The binder covers a patch of thiamine monophosphate synthase from Galbibacter where a short helix and neighboring loops bring aromatic rings together with polar side chains. The binder itself is a 64-residue miniprotein that meets this surface with two helices and an N-terminal loop. All structures and outcomes here are computed, and none is measured.

Target sequence: MFLLITAQNNVEDETRILEQATAFDNCFIHVRKPDFTLEQMQQWLNQFSNRTIQKMVLHQHHHLCADFPLKGIHFKESEKNNVGKVERPSELTISAAFHDPFQACWQSRYNYAVLSPVFDSISKTHLKGKSFQIRNSFNPIIALGGITTKNMKVACDLGYNGIAVLGSVWLSNEPLRAFKDIVKTYQKVYG

Starting binder: MSQFPPDPSLTLKEDLEQLEMQAEGILDEIKRVKASGKLTKEDAAKLKRFMGMAIEFIETIEKK

Computed backbone of the complex, before any changes:
Amino acid sequence: MFLLITAQNNVEDETRILEQATAFDNCFIHVRKPDFTLEQMQQWLNQFSNRTIQKMVLHQHHHLCADFPLKGIHFKESEKNNVGKVERPSELTISAAFHDPFQACWQSRYNYAVLSPVFDSISKTHLKGKSFQIRNSFNPIIALGGITTKNMKVACDLGYNGIAVLGSVWLSNEPLRAFKDIVKTYQKVYG
Amino acid sequence: MSQFPPDPSLTLKEDLEQLEMQAEGILDEIKRVKASGKLTKEDAAKLKRFMGMAIEFIETIEKK
């Protein structure tokens, strides 16, 4: 599983790159726009086809899963008690963020867990990677934090079932090329 | 060695809170299997593995 998290700042080609990400079967889009109002999120989602929305996992405004054919919803670590409070389709994929590998591996309520930071942050240099080895988990564990083409094999060898990327795409001078290089590496490592 | 050995600096209360989290994970998995209406070989193997890890955790904190 390969996750592309949306840009934190405005990126001119973000929408176009997200549409191209849907061409890869194991790529899903994690829509994280913490400053969007409900109306801003609705307007943003309306610019995509249903095919693209079906690959999207919302971090905010979870109740929009009733209005859009989303792949899933995602809970940040502070929101984990809210999972039972969201009225949703039974087939909806549910994921959550973890910073403690013990909790991520022992949880069985989420379809997958996103564990961070695995490697040192590219954009937040004070955040140190933990490089924790995964041997046993109830559900898949996705590595987030400092994932690049150079270290993706290391994440795979540590036992992570997939990877998530953010800064390695959106902080690049050429985000679409960076995304395609990451996809190529993902297919070679996990493929 | 265990994937998650107990931290020797933790109190018994803190160790038991970690054990409680393990029990909750196992219980939630049993609930998922119960809702499915069958116990597959994969389901049984996973439950046995995680129960075994919980037993190892108890054995380690017992020796503190």

Each step alters the running best, initially the starting binder. Residues numbered up to 64 below belong to the binder, and higher numbers to the target.

## Step 1: M21F and E29H

Both changes are in the first helix, where Met21 rests on the target's Phe102 and Gln103, and Glu29 touches Phe138 and makes a backbone hydrogen bond with Ser108. The pair is predicted to boost binding greatly and becomes the running best.

Phe21 keeps the old contacts and adds Trp106, plausibly because a broad ring suits this aromatic surface. His29 hydrogen-bonds to Ser108 and lies against Phe138. Ser108 also gains Asp28 and Arg32 as partners while losing Gly25. Either change could be responsible for the gain.

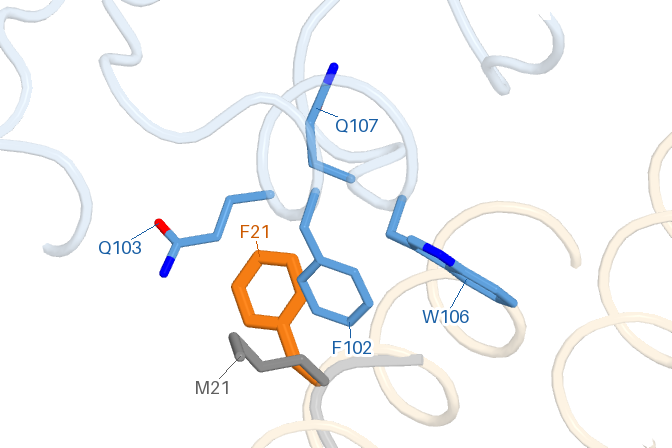
M21F beside the target's Phe102, Gln103, Trp106 and Gln107, with the old side chain gray, the new one orange and target residues blue. These views use one predicted model apiece and draw its polar contacts as dashes; the text counts only contacts that most of the models share.

## Step 2: Q22Y and F50V

Gln22, in the first helix, touches Phe102 and Trp106. Phe50, in the second, spans Trp106, Asn136, Ser137 and Phe138. The variant ranks far worse and is dropped.

It cannot be placed reliably on the target. Valine may be too short to bridge Trp106 and Phe138, though tyrosine could also crowd its neighbors.

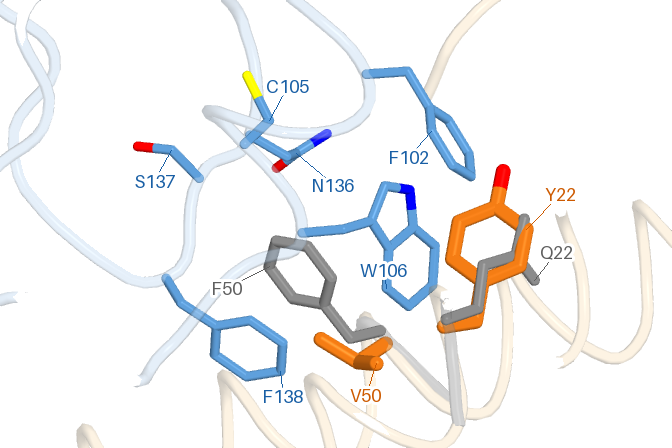
F50V and Q22Y laid onto the earlier pose, near Phe102, Trp106 and Phe138.

## Step 3: Q3D and M53F

Gln3, in the loop, hydrogen-bonds to the backbone of Arg135 and Asn136, while Met53, in the second helix, contacts Trp106 and Asn136. Predicted affinity rises, and both changes carry forward.

Asp3 gives up Asn136 but adds a salt bridge with Arg135. Phe53 keeps methionine's partners. Charge pairing, a stiffer ring against Trp106, or both may account for the improvement.

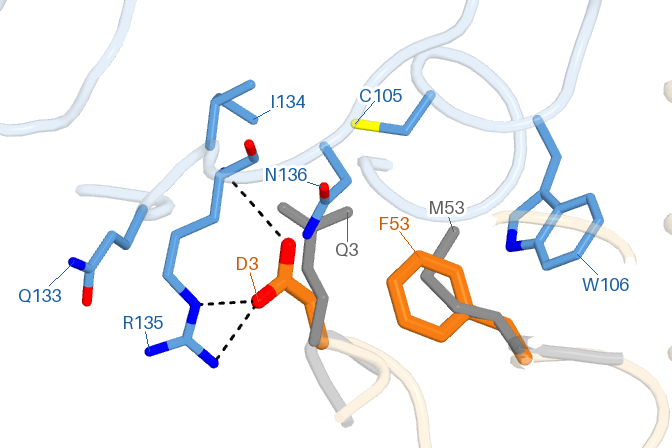
Q3D and M53F with the target's Trp106, Arg135 and Asn136.

## Step 4: Q18I and F50M

Gln18 sits in the first helix against Phe102, and Phe50 lies between Trp106 and Phe138. The calculation strongly disfavors these changes, so the running best stands.

No dependable binding arrangement emerges. Methionine is hydrophobic but lacks a flat face, which may matter between two rings. Isoleucine's share is unknown.

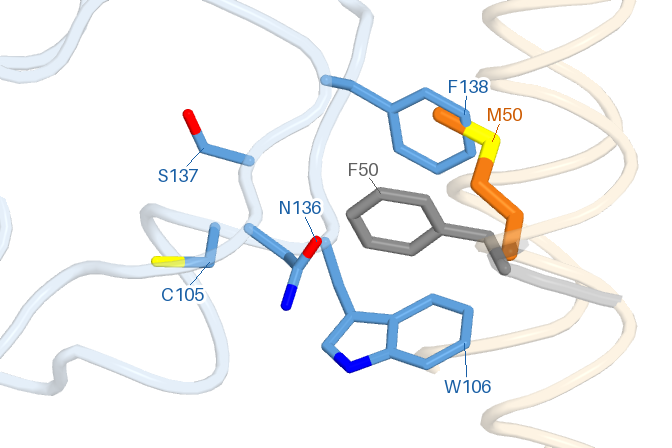
F50M overlaid on the earlier pose, with Trp106, Asn136 and Phe138.

## Step 5: G25D and F50H

Gly25, in the first helix, only grazes Trp106, Ser108 and Phe138, while Phe50 contacts both of those rings. This pair is expected to hurt badly and is set aside.

The binder's position is uncertain. Aspartate may force a charge into a tight spot, and histidine may be too small and polar to replace phenylalanine.

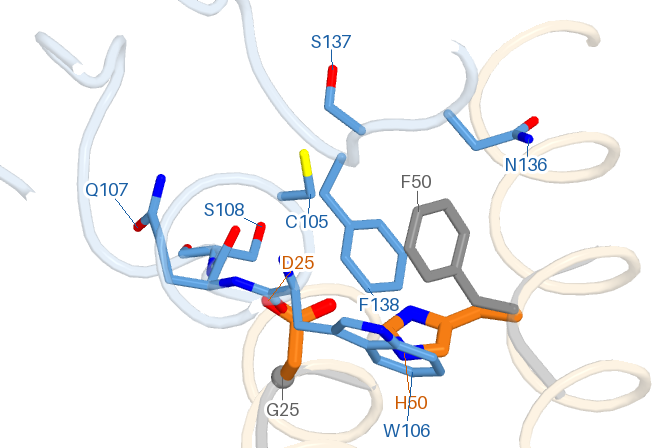
F50H and G25D on the earlier pose, near Trp106, Ser108 and Phe138.

## Step 6: L47M and R49S

In the second helix, Leu47 brushes Phe138 and Arg49 leans on Asn136. Predicted affinity falls sharply, and neither change is kept.

There is no trustworthy complex to inspect. Serine probably cannot reach Asn136, but the modest original contacts do not explain so large a drop.

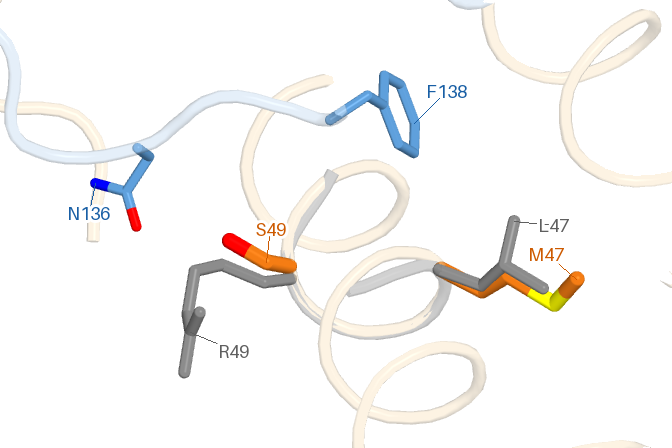
R49S and L47M superposed on the earlier pose, beside Asn136 and Phe138.

## Step 7: Q22E and A54M

Gln22 touches Phe102 and Trp106, and Ala54, in the second helix, just reaches Trp106. The result ranks far below the running best and is discarded.

The binder shifts. Glu22 hydrogen-bonds to Ser108 and Met54 meets Trp106, but positions 18, 21 and 22 all leave Phe102. The new contacts seem a poor trade for the first helix's hold on that ring.

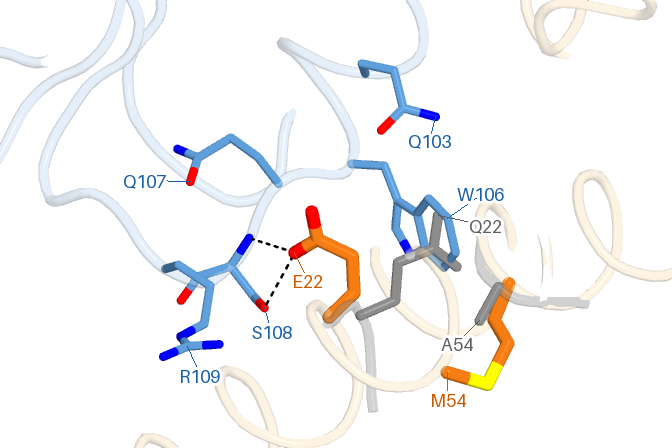
Q22E and A54M, with the old binder laid onto the new pose, near Trp106, Gln107 and Ser108.

## Step 8: Q18R and Q22R

Both glutamines contact Phe102, and Gln22 also contacts Trp106. The calculation favors the pair, which becomes the running best.

The arginines keep the same partners, and Phe21 adds Gln107. Arginine's flat, positive tip can lie well against aromatic rings, a possible source of the gain. Asp3 loses Arg135, suggesting that their salt bridge is dispensable.

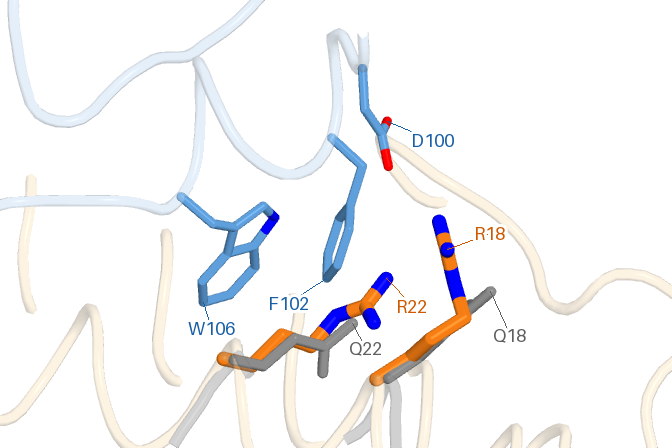
Q22R and Q18R with the target's Asp100, Phe102 and Trp106.

## Step 9: R22K and R32N

Arg22 lies on Phe102 and Trp106. Further along the first helix, Arg32 hydrogen-bonds to Ser108, Asn139 and the backbone of Tyr110. The changes are predicted to diminish binding and are not retained.

Lys22 still touches both rings, but Asn32 holds only the Ser108 backbone. His29 loses Ser108, though Gly25 regains it. The thinner hydrogen-bond network is a likely cause, and lysine's lack of a flat tip may contribute.

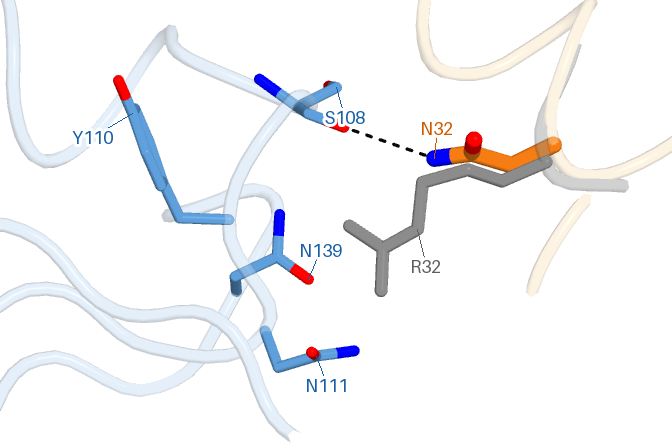
R32N beside the target's Ser108, Tyr110, Asn111 and Asn139.

## Step 10: F21L and R22L

Phe21 covers Phe102, Gln103, Trp106 and Gln107, with Arg22 alongside on the two rings. This variant ranks far worse, leaving the running best in place.

Leu21 keeps only Gln103 and Leu22 only Trp106. The binder's Ile26 also comes away from Trp106 and Phe138. Hydrophobicity alone seems insufficient without the reach and shape of the originals.

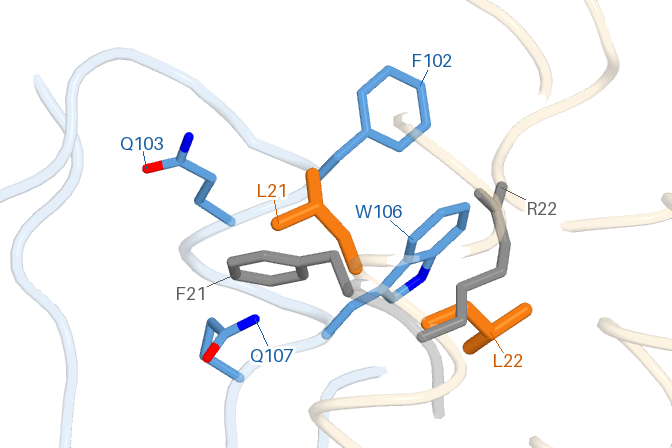
F21L and R22L near Phe102, Gln103, Trp106 and Gln107.

## Step 11: K46F and A54M

Lys46, in the second helix, rests on Phe138 and hydrogen-bonds to its backbone. Ala54 is at the fringe of Trp106. The pair is strongly disfavored by the calculation and dropped.

The model offers no convincing placement. Phenylalanine's side chain cannot donate lysine's hydrogen bond, and methionine may be too bulky at 54.

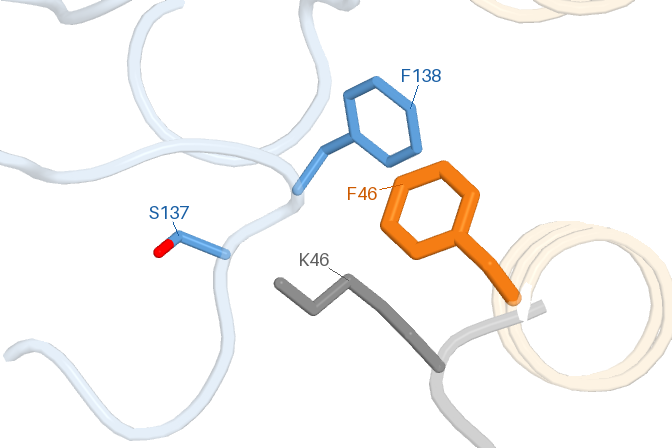
K46F laid onto the earlier pose, beside Ser137 and Phe138.

## Step 12: F4Y and F50A

Phe4, in the loop, nestles against Pro101, Phe102, Cys105 and Trp106. Phe50 stretches from Trp106 to the 136–138 loop. Predicted affinity falls steeply, so the running best is unchanged.

Tyr4 hydrogen-bonds to the backbone of Gln133 but loses Phe102 and Trp106, while Ala50 loses Asn136 and Ser137. One polar bond probably cannot repay that lost packing.

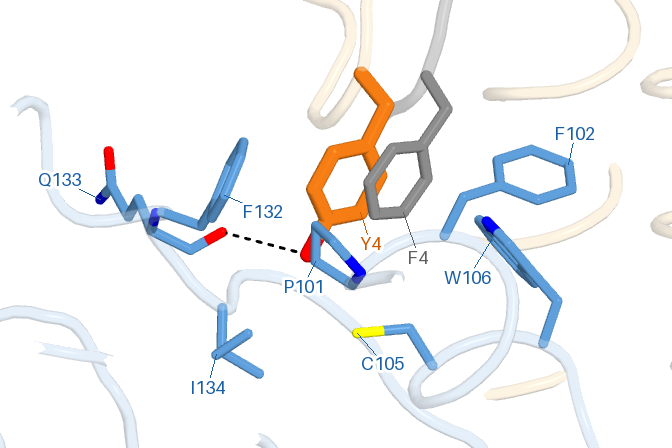
F4Y among the target's Pro101, Phe102, Cys105, Trp106 and Gln133.

## Step 13: R22L and F50S

Arg22 and Phe50 both touch Trp106, with Arg22 also on Phe102 and Phe50 on the 136–138 loop. The changes are expected to hurt considerably and are left behind.

The binder moves, and Ser50 retains only Phe138. Phe21 loses Trp106, and Phe4 loses Pro101 and Cys105. Leu22 keeps both rings, hinting that the missing phenylalanine is the larger disturbance.

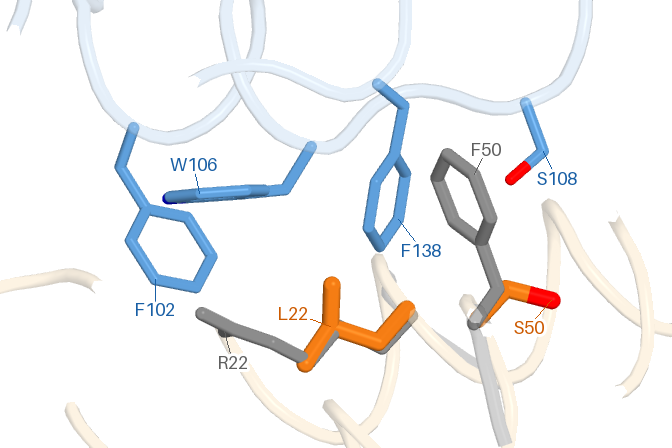
F50S and R22L, with the old binder on the new pose, near Phe102, Trp106 and Phe138.

## Step 14: R32F and A54Q

Arg32 hydrogen-bonds to Ser108, Tyr110 and Asn139, while Ala54 skims Trp106. The design ranks much worse and is not carried forward.

Phe32 finds no lasting partner, Gln54 remains marginal, and Phe21 loses Gln107. As with asparagine, losing arginine's long reach and hydrogen-bond donors is a plausible cost.

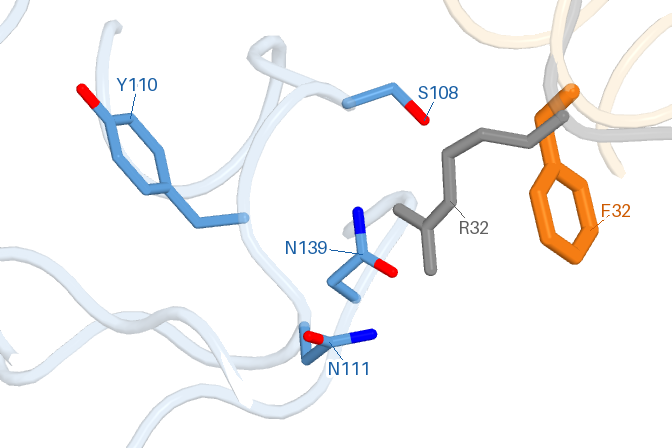
R32F near the target's Ser108, Tyr110, Asn111 and Asn139.

## Step 15: I26H and F53W

Ile26, in the first helix, contacts Trp106 and Phe138, and Phe53 contacts Trp106 and Asn136. The pair is predicted to diminish binding severely and is dropped.

No reliable structure of the complex results. Histidine may be too polar between the rings, or tryptophan too large for its space.

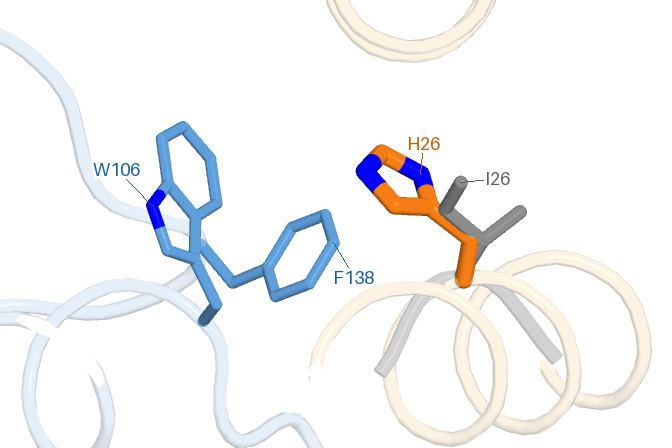
I26H overlaid on the earlier pose, with Trp106 and Phe138.

## What this target wants

The best design comes from step 8 and carries Q3D, Q18R, M21F, Q22R, E29H and M53F. It ranks far better than the start, with a confidently predicted interface.

Final binder: MSDFPPDPSLTLKEDLERLEFRAEGILDHIKRVKASGKLTKEDAAKLKRFMGFAIEFIETIEKK

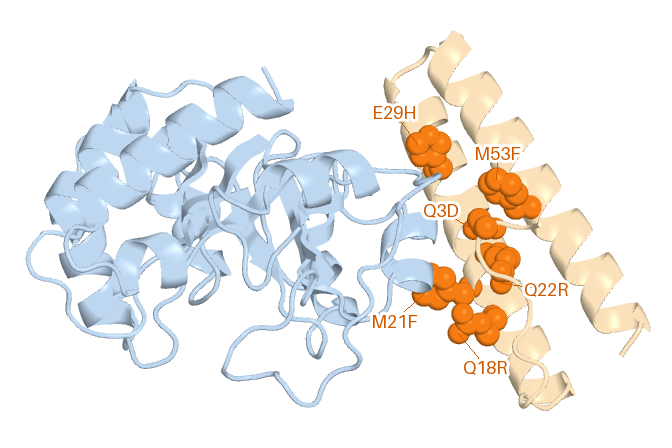
The whole final complex, with the target pale blue, the binder pale orange and side chains that differ from the start as orange spheres.

Every step pairs two changes, so preferences at single positions are inferences. The predictions favor surrounding the target's Phe102, Trp106 and Phe138 with phenylalanines at binder positions 4, 21, 50 and 53, isoleucine at 26, and arginines at 18 and 22. Phe50 has the most consistent support, since every variant replacing it ranks far worse.

Around the rings, the calculation favors polar side chains that reach the target's loops: His29 to Ser108, Arg32 to Ser108, Tyr110 and Asn139, Lys46 to the Phe138 backbone, and Arg49 to Asn136. The final model also pairs Asp28 with Arg109 and Asp3 with Trp106.

The predictions argue against shrinking the phenylalanines, enlarging Gly25 or Ala54, swapping the long hydrogen-bond donors for short or aromatic side chains, and gaining new contacts at the expense of those with Phe102 and Trp106.